Designing a minibinder against a Rhodoferax DUF6817 domain protein

The target was a DUF6817 domain-containing protein from Rhodoferax sp.

Target sequence: MLDTLARSAIDPAHTAFLQQRGTRQTAHSGHTLWAHLTGVHQILVRWGAARPLQLAGLFHSVYGTQVFATASVAKTERASVIRLIGEPAETLVWLFAHLQRPTLFETSLRSGHFVWPHIAGLPPLQSTDHPSLLQSELLALECANLVEQRTLYKFPHLSRHAQVIGMLDADGFSV

Starting binder: EEEVEELFKEVKKIIKEKPNISAPSILIFALDRFDRDKFEDGKLSEETLEKYKKVLKFILKELNS

Predicted starting complex, target first:
């Protein structure tokens, strides 16, 4: 467990940014928002996620704290996040903040229909029979999120996908 | 068999075109196209698990090449 945290060091600039934006205060008032974010990051590292998805795990709640206080703040906030983690990671974080999860993800997997609502500033996330690559990234992110929160058992289809993804665990990679 | 081969060709092309694709992401993409309907109430049949392992091994090989 602790050795997993050492395998992919978190950039001090990312730590500073997230702590300045409330994760430290939220973490001190509840069970550690910072611990949740780093936990999701570590799960994704263990699964062999590439850097953009790892960073999306670390930053996945950044827009859920103060993003919509004003419209001008939301635009400025995205630019700052993009500079820190890159556009590929930030796109995942932005979409993750605006999709009705986990329900949309679970029902999409159950039905086999991946027609997702339009998110402003991005093309529609639509695939009629199977998840697109982008939707698959978001599904992986939600699986890691629910594993860390210990709520995955409530969602059978996400659970089955996480079970198969779990075969990618870091011990599997060392072989 | 030809469905598996077509899937593997698509996965190989994606990995070549998107070097930043994550293992769990391409795995979900591939497995859903391979056999989504074999998931029943939290159980994976032994046959389905063997097919998933084949896809998993292929993906890991391509990601490490």
């Amino acid at each position: 467990m602790l050795d997993t945290l050492a395998r992919s060091a978190i950039d001090p600039a990312h730590t500073a940014f997230l702590q300045q934006r409330g994760t430290r205060q939220t973490a001190h008032s509840g069970h550690t928002l910072w611990a949740h974010l780093t936990g999701v990051h570590q799960i994704l590292v263990r699964w062999g996620a590439a850097r953009p998805l790892q960073l999306a795990g670390l930053f996945h709640s950044v827009y859920g704290t103060q993003v919509f206080a004003t419209a001008s703040v939301a635009k400025t906030e995205r630019a700052s996040v993009i500079r820190l983690i890159g556009e590929p990671a930030e796109t995942l974080v932005w979409l993750f903040a605006h999709l009705q999860r986990p329900t949309l993800f679970e029902t999409s997997l159950r039905s086999g229909h991946f027609v997702w609502p339009h998110i402003a500033g991005l093309p529609p996330l639509q695939s009629t029979d199977h998840p697109s690559l982008l939707q698959s990234e978001l599904l992986a992110l939600e699986c890691a999120n629910l594993v860390e929160q210990r709520t995955l058992y409530k969602f059978p289809h996400l659970s089955r996908h996480a079970q198969v993804i779990g075969m990618l665990d870091a011990d599997g990679f060392s072989v | 068999e030809e469905e598996v081969e077509e899937l593997f060709k698509e996965v190989k092309k994606i990995i070549k075109e998107k070097p930043n694709i994550s293992a769990p992401s391409i795995l979900i993409f591939a497995l859903d196209r391979f056999d989504r309907d074999k998931f029943e109430d939290g159980k994976l049949s032994e046959e389905t698990l063997e097919k998933y392992k084949k896809v998993l091994k292929f993906i890991l090989k391509e990601l490490n090449s």

All structures and binding outcomes here were computed, with no affinity measurements behind them.

The first variant changed the binder's S to D at position 25, D to S at 32 and R to K at 33. Predicted affinity was far lower, and no reliable binding pose emerged. All three sites lie in helix 2, where S25 had rested against target E137, while D32 and R33 had hydrogen bonded to the target's H130–P131 loop. An aspartate beside E137 may have brought charge repulsion.

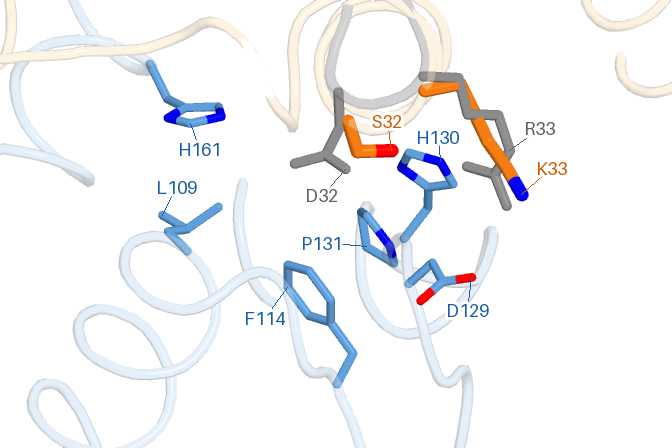
D to S at 32 and R to K at 33, overlaid on the baseline pose near target H130, P131 and H161, with old side chains gray, new ones orange and target residues blue. These views use one predicted model apiece and draw its polar contacts as dashes; a bond that most other predictions lack is treated as absent in the text.

With I to M at position 21, S to Y at 22 and F to M at 29, predicted binding was sharply reduced. The model could not place this binder with confidence. I21 and F29 had both leaned on target L133, and S22, in the loop before helix 2, had hydrogen bonded to the backbone of target A50. Tyrosine may be too large for that close approach.

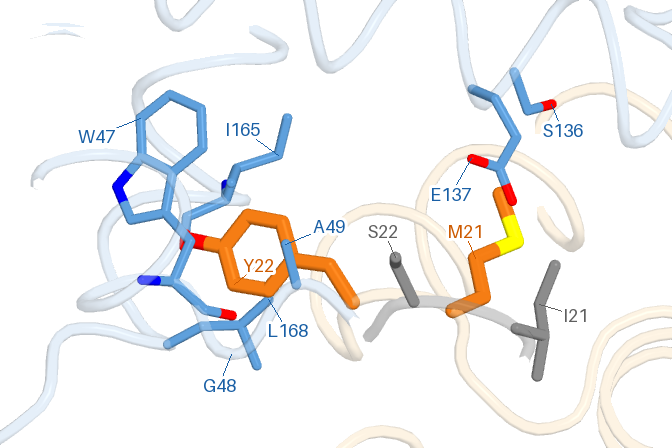
S to Y at 22 and I to M at 21, overlaid on the baseline pose near target G48, A49 and E137.

Pairing S to A at position 25 with F to Y at 29 left predicted binding essentially unchanged, so the starting design remained the baseline. A25 touched target S136 as well as E137, and Y29 kept the ring's contacts with target S132 and L133. Both mutations roughly preserved side chain shape, which probably explains the tolerance.

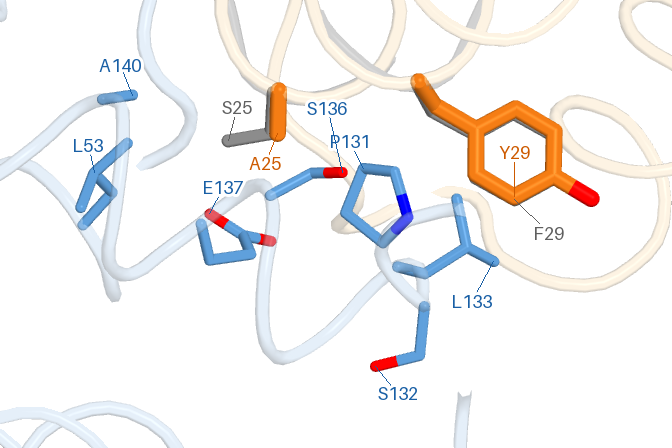
F to Y at 29 and S to A at 25, with target S132, L133, S136 and E137.

Next came N to S at position 20, R to L at 33 and R to M at 36, and predicted affinity decreased steeply. Position 20 only grazed the target either way. L33 still met target H130 but could not repeat arginine's hydrogen bond to the P131 backbone, and M36 made no lasting contact where R36 had bonded to H130. This loop appeared to prefer polar partners.

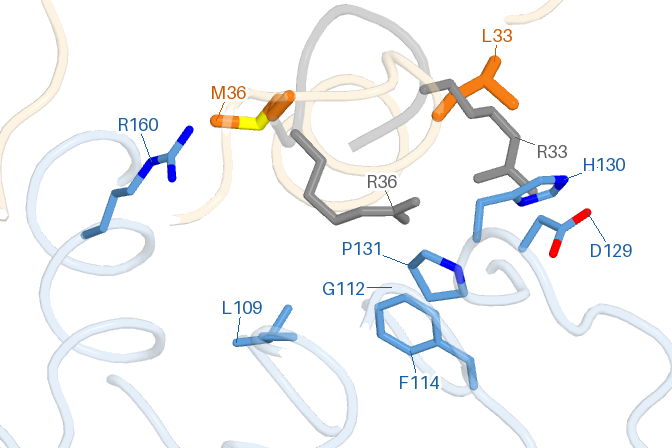
R to L at 33 and R to M at 36, with target D129, H130 and P131.

Changing I to W at position 21, S to Y at 25 and F to E at 39 gave much lower predicted affinity and no dependable pose. The two large rings may have crowded target L133 and E137. Meanwhile, glutamate removed the aromatic surface that F39, at the end of helix 2, had laid against target R160 and H161.

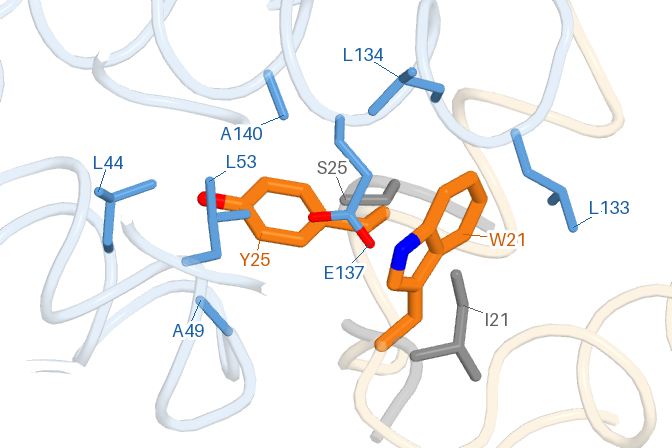
S to Y at 25 and I to W at 21, overlaid on the baseline pose near target L133 and E137.

A variant with N to R at position 20, P to Q at 24 and F to M at 39 showed greatly reduced predicted binding. Its placement was uncertain. P24, near the start of helix 2, had nestled among target W47, A49 and L168, a greasy patch that seems ill suited to glutamine, though the other mutations may have contributed.

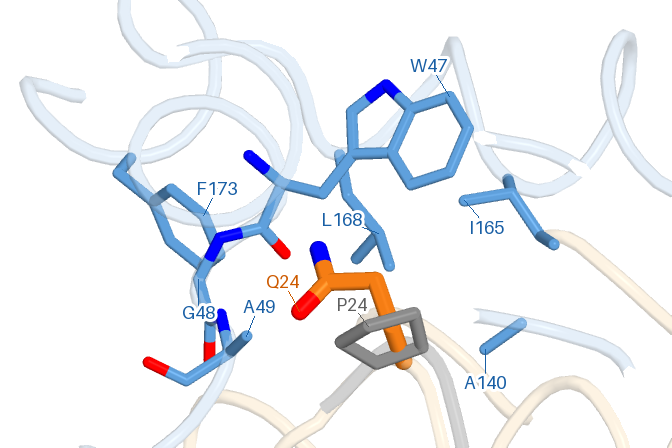
P to Q at 24, overlaid on the baseline pose near target W47, A49 and L168.

In helix 3, Y to M at position 52 and L to K at 60 left predicted affinity about level and were not kept. M52 still touched target V164. K60 gave up target L168, stayed against F173 and formed a salt bridge with D171. Several hydrogen bonds disappeared elsewhere, perhaps offsetting the new charge pair.

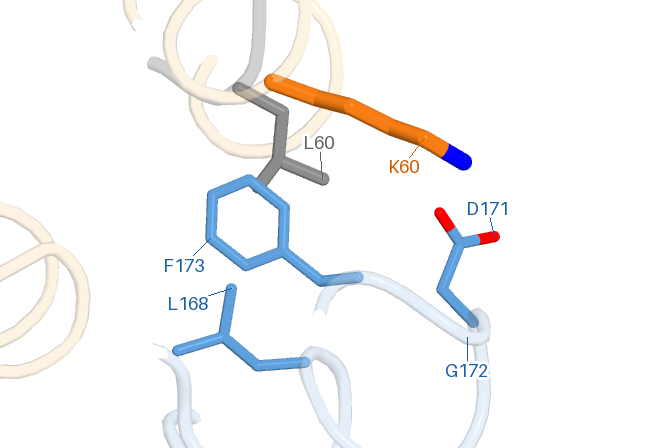
L to K at 60, with target L168, D171 and F173.

The combination of A to R at position 23, L to V at 31 and R to K at 33 lowered predicted affinity substantially. R23 kept the backbone hydrogen bond to target G48, and V31 still reached target V164. However, K33 lacked the bond to the target's P131 backbone, and binder D32 lost a bond to target H130. These modest shifts did not fully explain so large a drop.

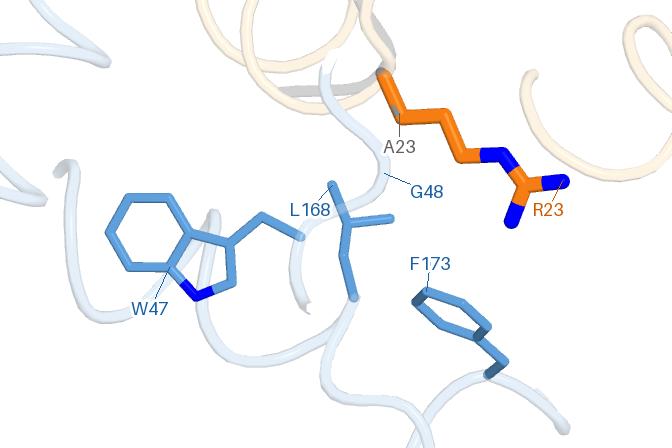
A to R at 23, with target W47, G48 and L168.

After R to Y at position 33 and F to Y at 39, predicted binding was heavily reduced, with no trustworthy pose. Tyrosine at 33 removed the flexible, charged side chain beside target H130, while at 39 it added only a hydroxyl near target R160 and H161. The former was the bigger chemical change, but their effects could not be separated.

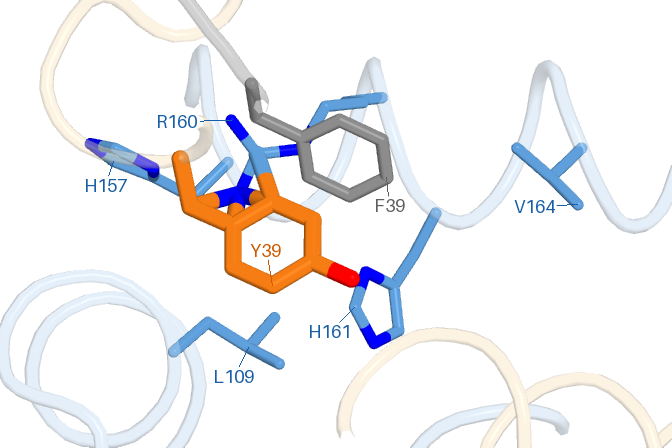
F to Y at 39, with target H157, R160 and H161.

Mutating I to A at position 14 and S to E at 22 made predicted affinity far lower and left the pose unresolved. Alanine shortened the helix 1 side chain that had reached target L133. Glutamate, like tyrosine earlier, may have been too long to replace serine beside the backbone of target A50.

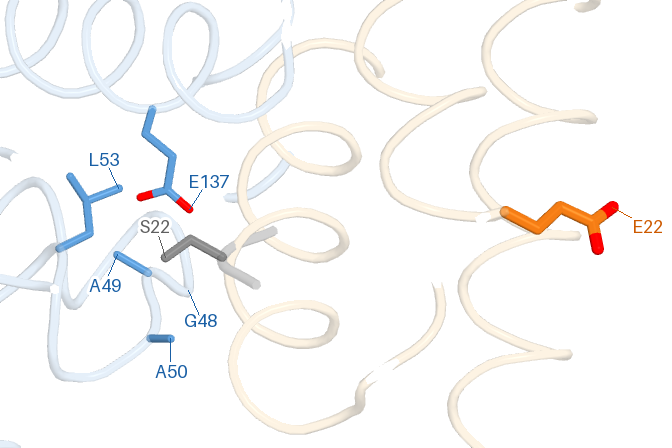
S to E at 22, overlaid on the baseline pose near target A49, A50 and E137.

Another variant carried P to L at position 24, I to V at 28 and L to Q at 56. Predicted affinity decreased greatly, and no convincing complex formed. I28 had sat among target S136, L139, A140, H161 and I165, where valine might leave a gap. The other mutations enlarged the side chain beside target W47 and put a polar group where leucine had met target M167 and L168.

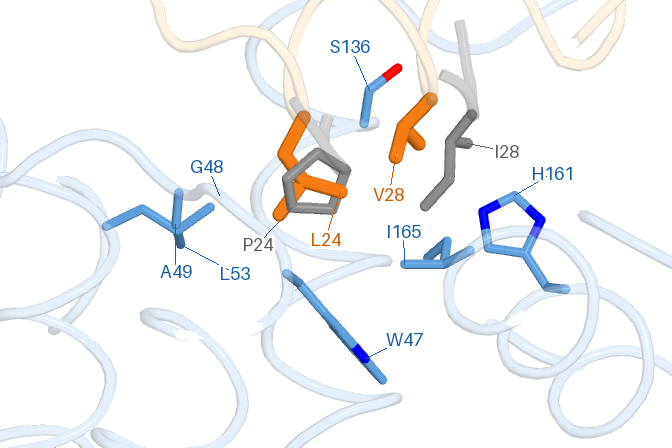
P to L at 24 and I to V at 28, with target W47, S136, H161 and I165.

With K to N at position 18, D to N at 32 and D to K at 41, predicted affinity was far higher, and this variant became the baseline. N18 only brushed target L133, where lysine had lain against it, and loop position 41 stayed clear of the target. N32 kept its contact with target P131 but hydrogen bonded to H161 instead of H130. A neutral amide may suit this partly enclosed site better than a charge, although all three mutations share the result.

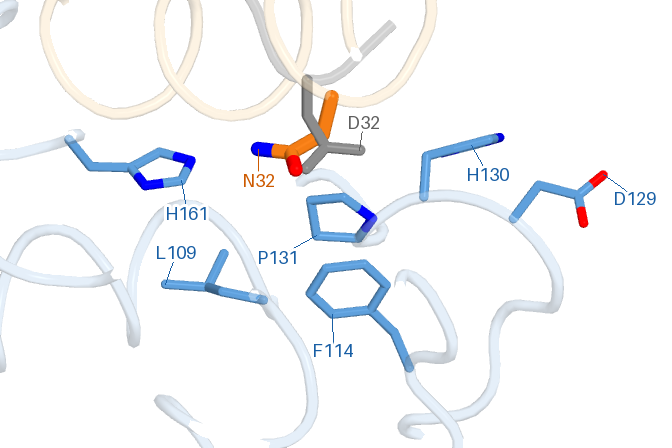
D to N at 32, with target H130, P131 and H161.

On this baseline, R to F at position 33 and L to D at 56 reduced predicted binding drastically. No pose could be trusted. Phenylalanine could not supply the hydrogen bond that R33 now made to target H130, and aspartate brought a charge to the site facing target L168, probably a costly place to bury one.

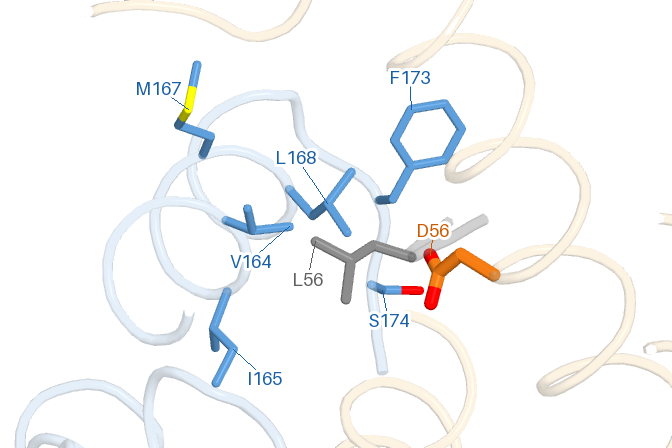
L to D at 56, with target V164, M167 and L168.

Predicted affinity after L to R at position 27 and E to Y at 40 was much lower, again without a reliable pose. L27 had covered target V164 and I165, hydrophobic residues that offer little to an arginine. Loop residue E40 had hydrogen bonded to target H157, an interaction tyrosine might not reproduce.

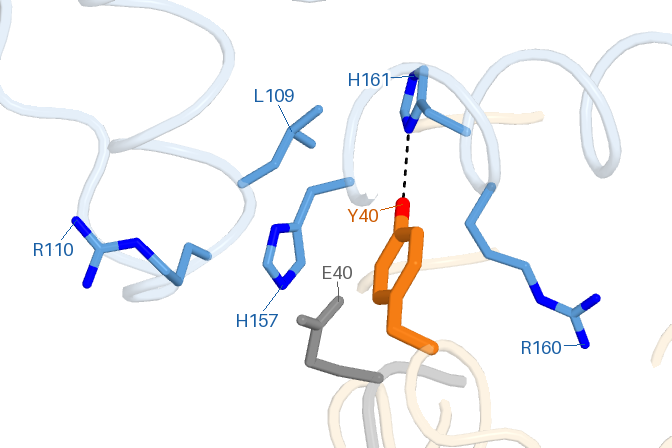
E to Y at 40, with target R110, H157 and R160.

Combining F to Y at position 29 with N to D at 32 decreased predicted affinity. Y29 stayed on target L133 and traded H130 for S132. D32 bonded to target H130 rather than H161, and binder R36 lost its hydrogen bonds to the backbone of target L109 and R110, gaining one to D129. Since Y29 had appeared in a neutral variant earlier, the return to aspartate was the likelier cause.

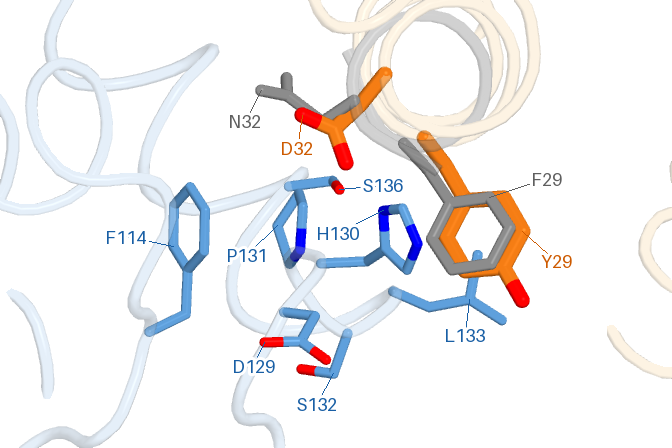
N to D at 32 and F to Y at 29, with target H130, P131, S132 and L133.

Changing F to M at position 39 and N to F at 64 lowered predicted affinity. F39 had lain against target R160, H161 and V164, whereas M39 merely skimmed H157. Near the binder's C terminus, F64 picked up target M1 and L2, but these peripheral contacts apparently did not make up for the lost ring.

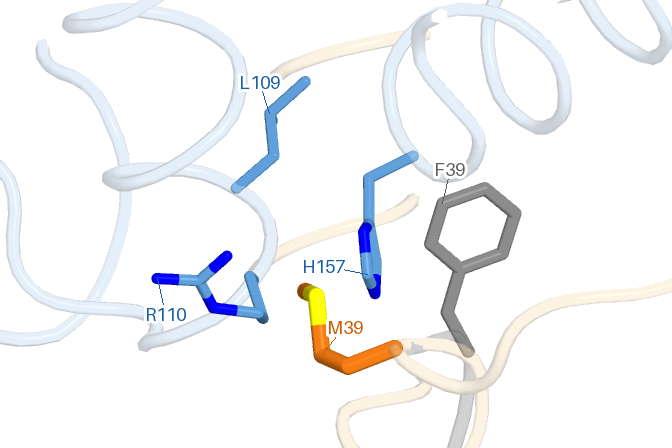
F to M at 39, with the baseline binder overlaid on the new pose near target L109, R110 and H157.

With S to A at position 25 and L to A at 56, predicted binding was improved, and both mutations were kept. A25 lost serine's hydrogen bond to target E137 but still touched S136 and E137, and binder S22 now bonded to E137. A56 reached target M167 as well as L168. Small nonpolar side chains may have let the helices settle closer, though neither mutation was tested alone.

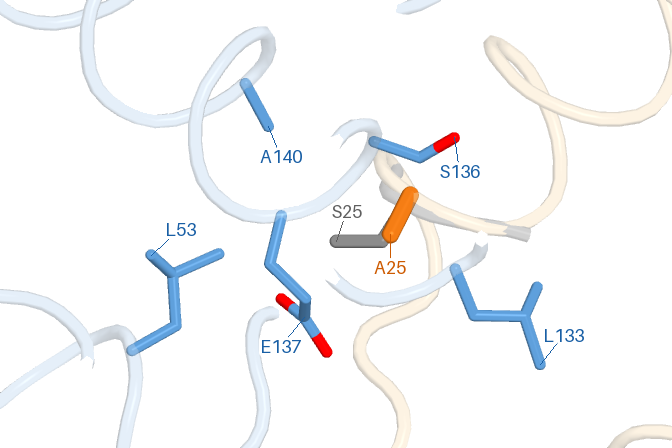
S to A at 25, with target L133, S136 and E137.

This variant was the best overall, with a confidently modelled interface and far higher predicted affinity than the start. It carried K to N at 18, S to A at 25, D to N at 32, D to K at 41 and L to A at 56.

Final binder: EEEVEELFKEVKKIIKENPNISAPAILIFALNRFDRDKFEKGKLSEETLEKYKKVAKFILKELNS

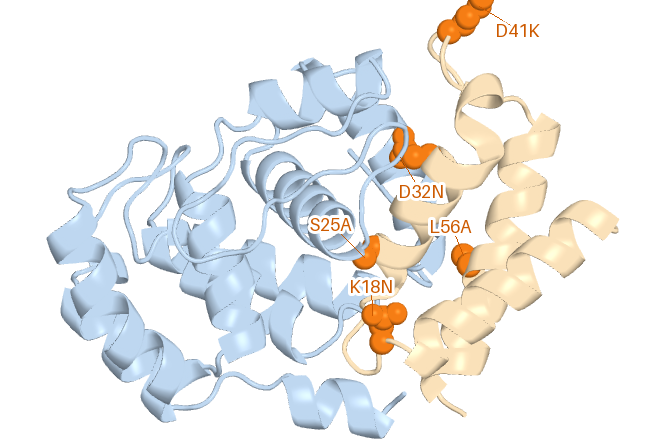
The whole final complex, with the target pale blue, the binder pale orange and side chains that differ from the start as orange spheres.

For this target, the predictions favor a hydrophobic face on helix 2, with binder P24 beside target W47, I28 between target L139 and I165, and L27 and L31 over target V164. They favor hydrophobic cover for target L133 from binder positions 14, 21 and 29, and phenylalanine at 39 against target H161. Small residues suit the close approaches: serine at 22, and alanine at 25 and 56. The preferred polar partners are asparagine at 32 for target H161, arginine at 33 beside target H130, and arginine at 36 for the target's L109–S111 backbone.

The predictions argue against bulk at binder positions 22, 24 and 25, negative charge at 25 or 32, polar or charged side chains at 27 and 56, and replacing R33 or F39. Because mutations always came in groups, each of these preferences remains an inference.